Interviewer: The target is the Cupin 2 conserved barrel domain protein from Desulfocurvibacter africanus, or perhaps one domain of it.
Target sequence: MSESQEKASSRPGPSRKIVVLEDSFRVTEMTLPPGGEVRPHRHTWMTDVFYGLAGELLLKVEGQEAFRLACGASAEVRPGLLHGARNVGADEGRFLLVQHGGRYDFVEPSEDMAE
The binder is a minibinder of 63 residues.
Starting design: NTKEVIKKIFIKIFKLAYKHAKGYGDKKSYLKSVAKSMKKYLEENGDDEEVEEFYEKVEEILK

This is the structural model for those sequences.
């Protein structure tokens, strides 16, 4: 039996609740338990906007200093930039993720190079 | 407080949706769908005052 299903990050992933789902405009409520992570990825066309709601969230964007996404804070990630998020606090983290301005895709660095 | 923060964020989000409406052939249908979905979320969070204020703004924009 292969162990491929267990090769993902050991950190727990986000819970997602869809708020808006349109072809070029998406809104998702994201919840991360303590120590949870949204793994590094990028979008070819869409811009991501993060709105902090609760918890101690750290947003990491390629080429930028890490940013704390506090309640009421926001951050924008331009298309093409590798980014991810972590809950570095002891409480549940919550944020809204808006994705807009193009077609949706989800690109992880290693999958593009698998050919 | 939290309710006020969420209301302000939702207004910003709808404005973003409005900016992208020109990428849709049927702007009105797209914006109504977005507003309906956002309204449903606000209702699930139990804030009738926020829902009414948000929807009043949506109706002004869609007239």
How does this design sit on the target?

Designer: It lays two helices across strands of the target and a few neighbouring loops. In helix 1, Val5 touches the target's Cys71, Ile9 touches Tyr51, and Phe10 reaches Val19 and Leu96. Ile13 nestles among Phe25, Val27, Tyr51 and Val98, while Leu16 and Ala17 both meet Phe25. His20 hydrogen-bonds to His100. In the loop, the side chain of Tyr24 hydrogen-bonds to the backbone of the target's Ser24. In helix 2, Tyr30 covers Glu22 and Phe25, Ser33 hydrogen-bonds to Glu22, and Val34, Ser37 and Met38 gather around Val20. Tyr41 touches Lys17, Val19 and Glu29, with a hydrogen bond to Glu29, and Glu44 forms a salt bridge with Lys17.

Interviewer: How firm is all this?

Designer: The structures and the verdicts on binding are computed; none of it is measured in a laboratory.

Interviewer: The first trial is p.Met38Leu, in helix 2, where Met38 lies against the target's Val20. Is the p.Met38Leu variant predicted to be a weaker or stronger partner for the target?

Designer: Apparently neither, so the starting design remains the best design so far. Leu38 still touches Val20, and one greasy side chain probably does the other's job there. Val5 loses its contact with Cys71, at no visible cost in the prediction.

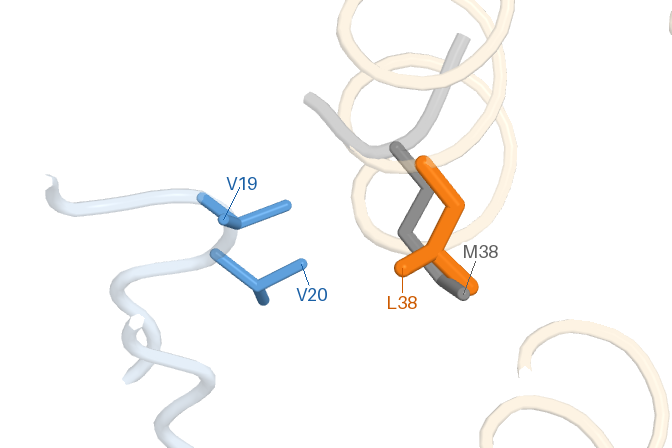
p.Met38Leu beside the target's Val19 and Val20, with the old side chain in gray, the new one in orange and the target's residues in blue. Here and below, any dashes link polar atoms that lie close in one sampled model; the discussion ignores those that don't recur across predictions.

Interviewer: Next comes a pair in helix 2, p.Tyr30Asp/p.Tyr41Trp. Tyr30 covers the target's Glu22 and Phe25; Tyr41 touches Lys17, Val19 and Glu29 and hydrogen-bonds to Glu29. After p.Tyr30Asp/p.Tyr41Trp, how well is this binder expected to bind?

Designer: Probably less well than before, so the pair is dropped. Asp30 puts a negative charge close to the target's Glu22, also negative, and no longer covers Phe25. Trp41 keeps Val19 and the hydrogen bond to Glu29 but loses Lys17. His20 gains a hydrogen bond to the target's Ser24. The clash of like charges is a likely contributor, but the trial can't divide the blame between the two replacements.

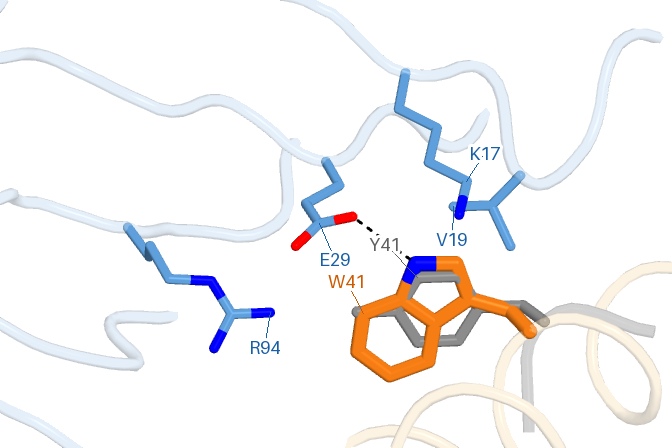
p.Tyr41Trp, one of the pair, near the target's Lys17, Val19, Glu29 and Arg94.

Interviewer: Now the loop: p.Tyr24Ile. Tyr24 of the binder hydrogen-bonds to the backbone of the target's Ser24. Is p.Tyr24Ile predicted to be tolerated without loss of affinity?

Designer: Yes, tolerated, with predicted affinity unchanged; the best design so far stays as it is. Ile24 can't make that side-chain hydrogen bond and holds no steady contact with the target. The bond it replaces therefore seems to add little in the prediction.

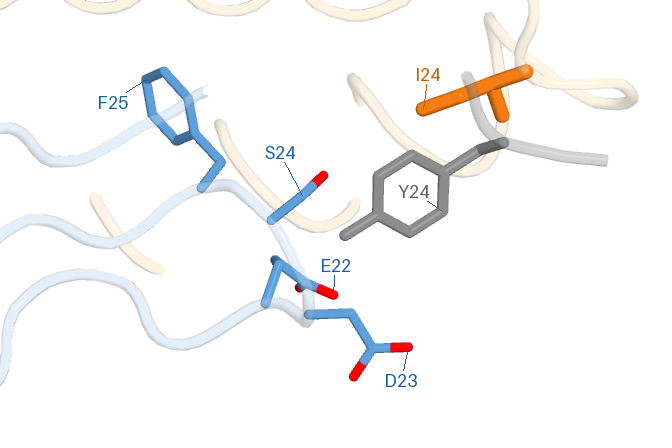
p.Tyr24Ile near the target's Glu22, Asp23, Ser24 and Phe25.

Interviewer: Then two neighbours in helix 1, p.Ile9Thr/p.Phe10Tyr. Ile9 touches the target's Tyr51, and Phe10 touches Val19 and Leu96. Suppose p.Ile9Thr/p.Phe10Tyr were introduced into the binder. What would happen to its predicted binding?

Designer: It would probably weaken, and the pair isn't carried forward. Thr9 touches Tyr51 and Leu96, but Tyr10 keeps only Leu96 and gives up Val19. Ile13 gains Leu96, while Glu44 loses its salt bridge with Lys17. Both replacements add a polar hydroxyl to a largely greasy patch, which may be the trouble, though neither is tested alone.

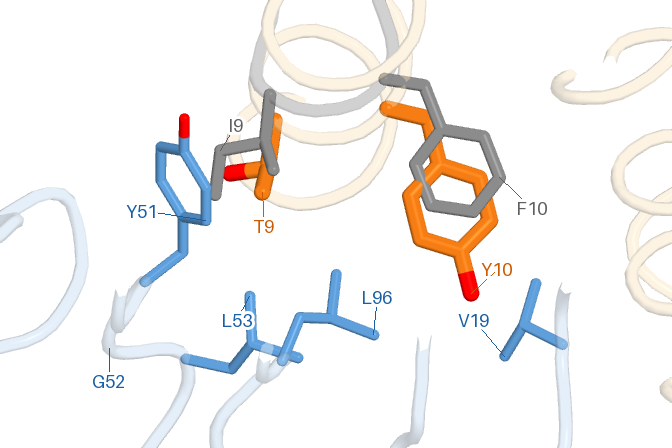
p.Ile9Thr/p.Phe10Tyr among the target's Val19, Tyr51, Gly52, Leu53 and Leu96.

Interviewer: Further along helix 1, p.Ala17Gln. The small Ala17 sits against the target's Phe25. For my report I need a short answer: what is the expected effect of p.Ala17Gln on binding?

Designer: Expected to diminish binding, so Ala17 stays. Gln17 still touches Phe25, and Asn45 gains a hydrogen bond to the target's Arg94. Ser33 loses its hydrogen bond to Glu22, and Ser37 its contact with Val20. A plausible reason is that a polar amide suits the aromatic Phe25 poorly.

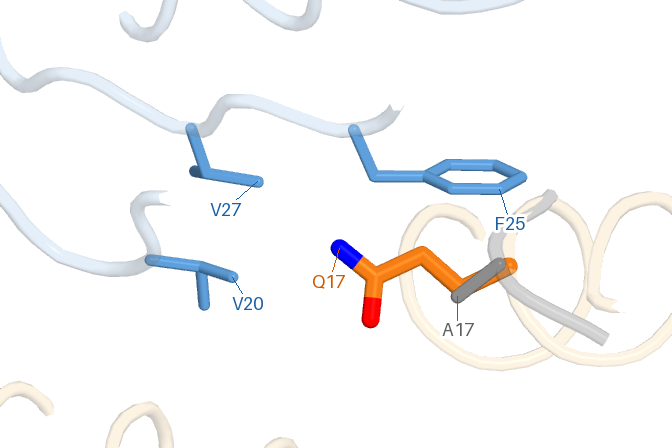
p.Ala17Gln near the target's Val20, Phe25 and Val27.

Interviewer: In helix 2, p.Ser37Pro. Ser37 touches the target's Val20. How would you describe the predicted impact of p.Ser37Pro on binding?

Designer: Negligible, most likely, and the best design so far is unchanged. Pro37 keeps the contact with Val20, which fits the flat result. Proline is generally a poor fit inside a helix, so I'd still treat this one with caution.

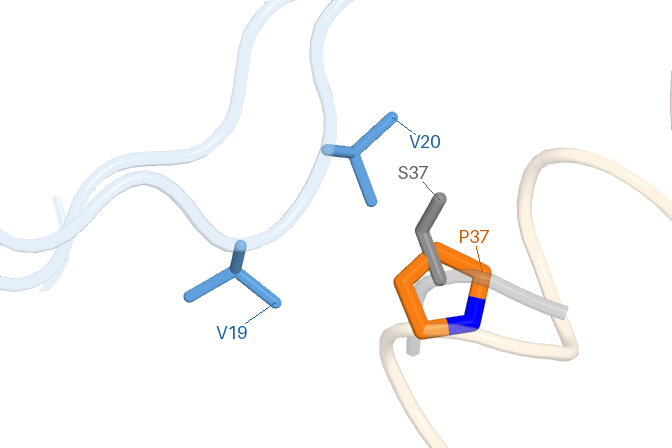
p.Ser37Pro beside the target's Val19 and Val20.

Interviewer: Back to position 17 with p.Ala17Leu, again starting from Ala17 against the target's Phe25. Is the p.Ala17Leu variant predicted to be a weaker or stronger partner for the target?

Designer: Apparently neither, so Ala17 remains. Leu17 touches Phe25 too. As with Gln17, Asn45 gains Arg94, Ser33 loses Glu22 and Ser37 loses Val20; here Ile9 also reaches Leu96. Since those losses are shared with the weaker Gln17 variant, the side chain's polarity looks the likelier culprit there, not its size.

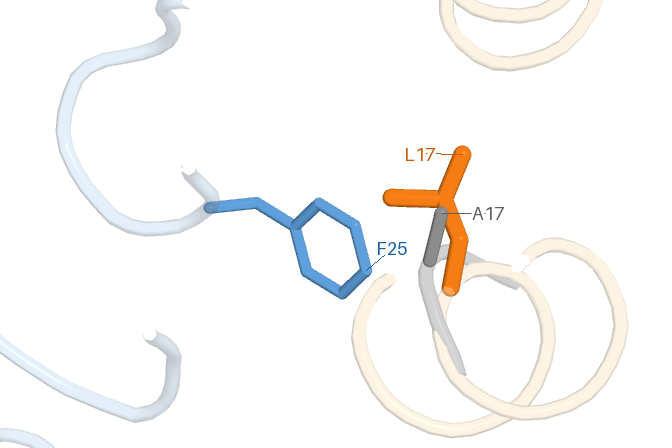
p.Ala17Leu against the target's Phe25.

Interviewer: And position 37 with something large, p.Ser37Tyr, in place of the serine that touches the target's Val20. After p.Ser37Tyr, how well is this binder expected to bind?

Designer: Probably less well than before, so it is set aside. Tyr37 itself gathers many contacts: Lys17, Val19, Glu29 and Leu96, plus a hydrogen bond to Glu29. Yet Ile13 lets go of Phe25 and Val27, taking up Leu96 instead, and Ser33 loses Glu22. Ile9 gains Gly72, and His20 gains a hydrogen bond to the target's Ser24. The likely reason is bulk: the large ring wins contacts of its own while others are given up.

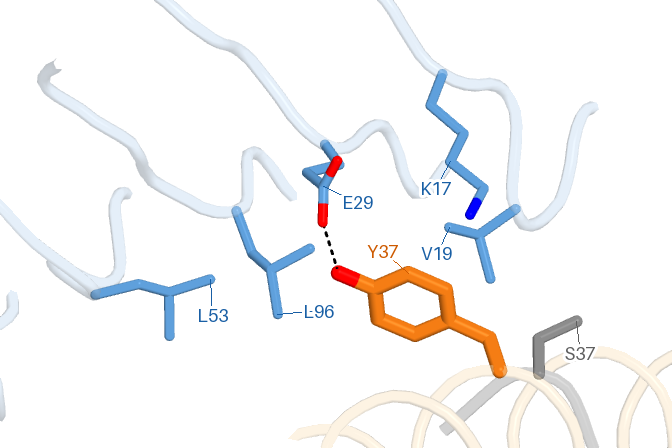
p.Ser37Tyr near the target's Lys17, Val19, Glu29, Leu53 and Leu96, with the old binder laid onto the new pose.

Interviewer: Next, p.Tyr24Lys/p.Glu43Lys. Tyr24 hydrogen-bonds to the backbone of the target's Ser24, while Glu43, in helix 2, has no steady contact. Is p.Tyr24Lys/p.Glu43Lys predicted to be tolerated without loss of affinity?

Designer: Yes, tolerated, with predicted affinity unchanged, and the best design so far stands. Lys24 hydrogen-bonds to the target's Ser24, and Lys43, like Glu43, touches nothing steadily. With one polar contact swapped for another, a flat result is unsurprising.

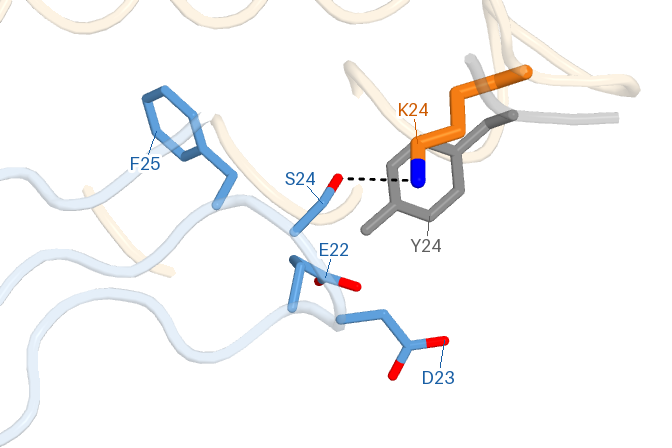
p.Tyr24Lys, one of the pair, near the target's Glu22, Asp23, Ser24 and Phe25.

Interviewer: Near the start of helix 1, p.Val5Ile. Val5 touches the target's Cys71. Suppose p.Val5Ile were introduced into the binder. What would happen to its predicted binding?

Designer: Probably little change at all, so Val5 is kept. Ile5 meets the same Cys71. It is slightly larger but just as greasy, and the extra size appears to find nothing new.

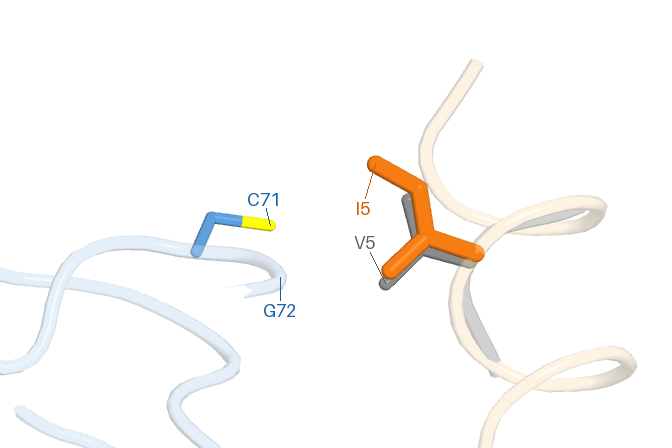
p.Val5Ile beside the target's Cys71 and Gly72.

Interviewer: Close by is p.Thr2Leu. Thr2 has no steady contact with the target. What is the expected effect of p.Thr2Leu on binding, again in short?

Designer: Expected to enhance binding, and the Leu2 variant becomes the best design so far. Leu2 now rests against the target's Leu53. Two greasy side chains meeting where the polar threonine made no steady contact is the likely reason.

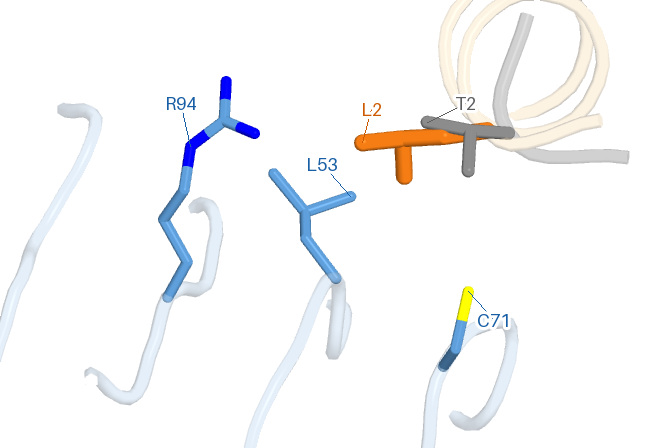
p.Thr2Leu near the target's Leu53, Cys71 and Arg94.

Interviewer: On that Leu2 design, p.Tyr30Phe. Here Tyr30 lies against the target's Glu22. How would you describe the predicted impact of p.Tyr30Phe on binding?

Designer: Negligible, most likely; Tyr30 stays. Phe30 touches both Glu22 and Phe25, and Tyr24 gains a hydrogen bond to the backbone of the target's Asp23. The aromatic ring remains, and the lost hydroxyl seems not to matter much.

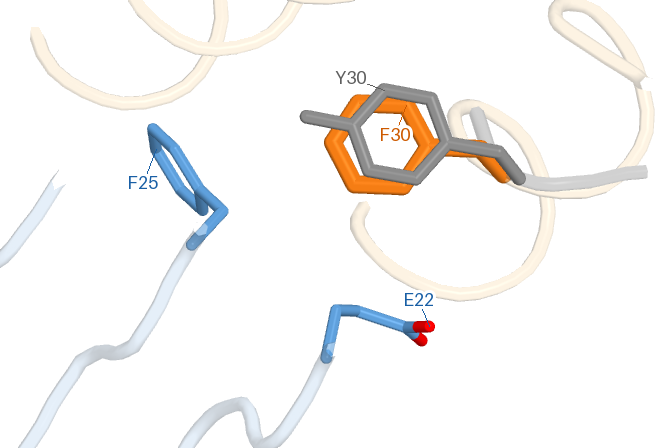
p.Tyr30Phe against the target's Glu22 and Phe25.

Interviewer: Toward the end of helix 2, p.Glu44Gln. Glu44 holds a salt bridge with the target's Lys17. Is the p.Glu44Gln variant predicted to be a weaker or stronger partner for the target?

Designer: Apparently neither, so Glu44 is retained. Gln44 has no charge, but it hydrogen-bonds to Lys17. That polar contact probably makes up for the missing charge.

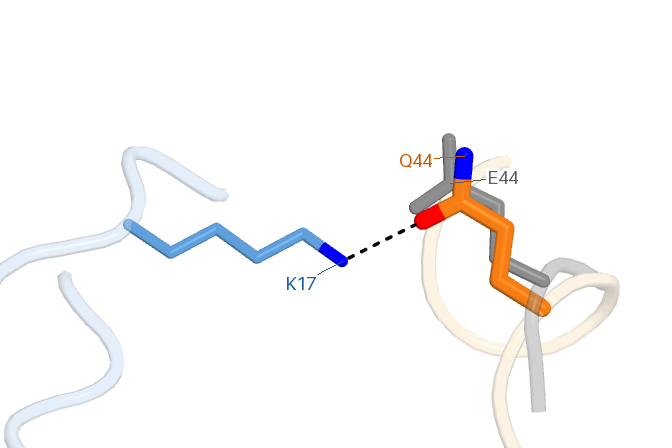
p.Glu44Gln beside the target's Lys17.

Interviewer: Just past it, in a loop, p.Gly46Val. Gly46 has no steady contact with the target. After p.Gly46Val, how well is this binder expected to bind?

Designer: Probably better than before, and Val46 joins Leu2 in the best design so far. Val46 makes no steady contact either, so the contacts don't explain the gain.

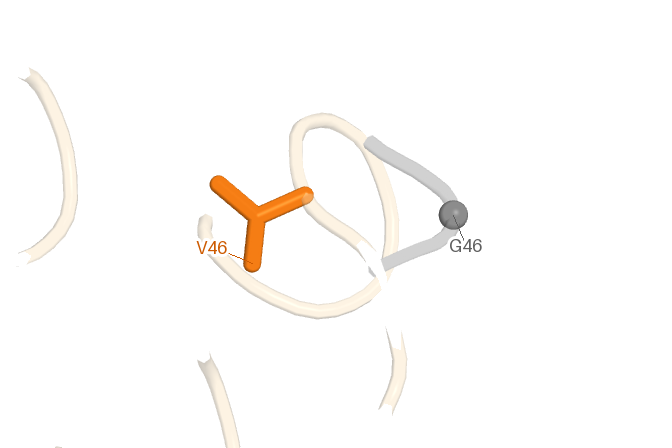
p.Gly46Val, with the old binder laid onto the new pose and no target residue close enough to be drawn.

Interviewer: With Leu2 and Val46 in place, p.Tyr30Phe is put to the new background. Tyr30 still lies against the target's Glu22. Is p.Tyr30Phe predicted to be tolerated without loss of affinity here?

Designer: Yes, tolerated, with predicted affinity unchanged, and Tyr30 is kept. Phe30 touches Glu22 and Phe25, as it does without Val46. Either aromatic ring appears to serve.

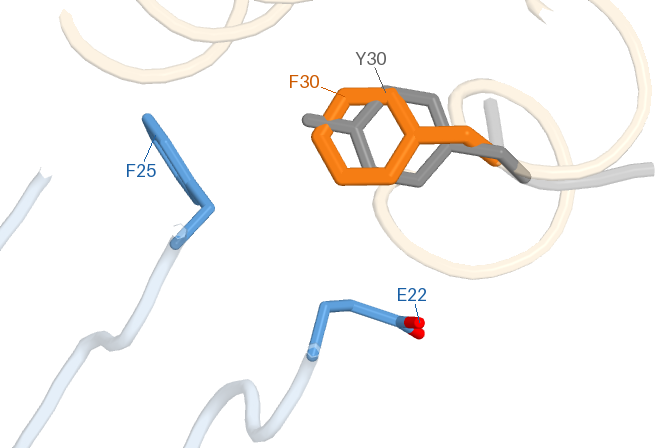
p.Tyr30Phe, on the design carrying Val46, against the target's Glu22 and Phe25.

Interviewer: Now one replacement in each helix, p.His20Arg/p.Ser37Lys. His20 touches the target's Phe25 and His100 and hydrogen-bonds to His100; Ser37 touches Val20. Suppose p.His20Arg/p.Ser37Lys were introduced into the binder. What would happen to its predicted binding?

Designer: It would likely improve, and both replacements are carried forward. Arg20 keeps the hydrogen bond to His100 and also touches Gly101, though it leaves Phe25. Lys37 forms a salt bridge with the target's Glu22, while Ser33 gives up its hydrogen bond to that same residue. The new pairing of opposite charges may well help, but the two replacements aren't separated, so neither earns the credit alone.

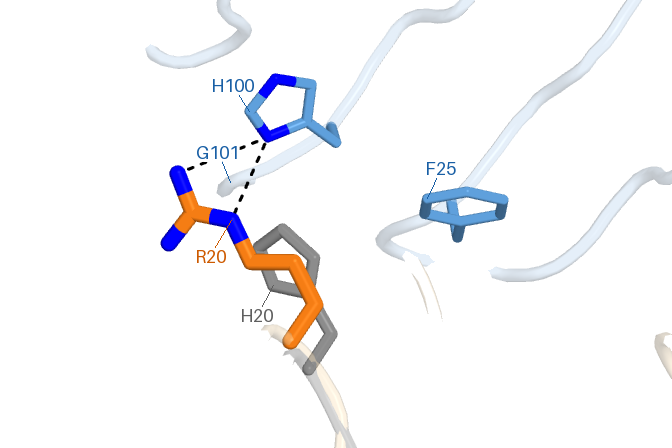
p.His20Arg near the target's Phe25, His100 and Gly101.

Interviewer: So which design stands as the overall best?

Designer: The one carrying p.Thr2Leu/p.Gly46Val/p.His20Arg/p.Ser37Lys, predicted to be far better than the starting design, with a confidently modelled interface.
Final design: NLKEVIKKIFIKIFKLAYKRAKGYGDKKSYLKSVAKKMKKYLEENVDDEEVEEFYEKVEEILK

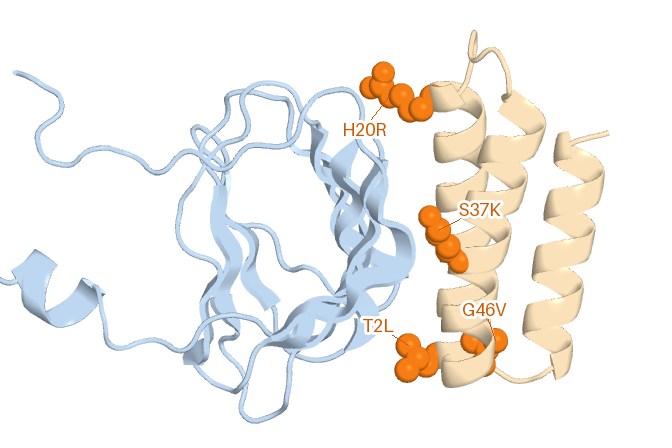
The whole final complex, with the target in pale blue, the binder in pale orange and the side chains that differ from the start as orange spheres.

Interviewer: What does this target want from a binder?

Designer: Along helix 1, the predictions favor a greasy face. Leu2 meets the target's Leu53, Val5 meets Cys71, and Ile9, Phe10, Ile13 and Leu16 cover the stretch from Val19 and Phe25 to Tyr51, Leu96, Val98 and His100. Positions 13 and 16 are never varied, so their importance is read from contacts alone. Position 17 accepts alanine or leucine against Phe25, but glutamine is predicted to weaken binding. At position 20, a side chain that can hydrogen-bond to His100 looks useful, and arginine is part of a favorable pair.

Interviewer: And helix 2?

Designer: It wants a mix. Position 30 suits an aromatic ring, tyrosine or phenylalanine. Positions 34 and 38 offer greasy contact with Val20. Position 37 faces a choice: serine and proline come out level, tyrosine worse, and lysine does well alongside Arg20, where it can pair with Glu22. Tyr41 bridges Lys17, Val19 and Glu29, and in the final design also hydrogen-bonds to Arg94, as does Asn45. At position 44, glutamate or glutamine can hold Lys17.

Interviewer: What is best avoided?

Designer: The predictions advise against a bulky ring at position 37 and a polar amide at 17. They also give reason to be wary of a negative charge near Glu22 and of added hydroxyls at positions 9 and 10, though those warnings come from paired replacements. Position 24 looks forgiving. Val46 is worth keeping on the prediction alone, with its reason still open.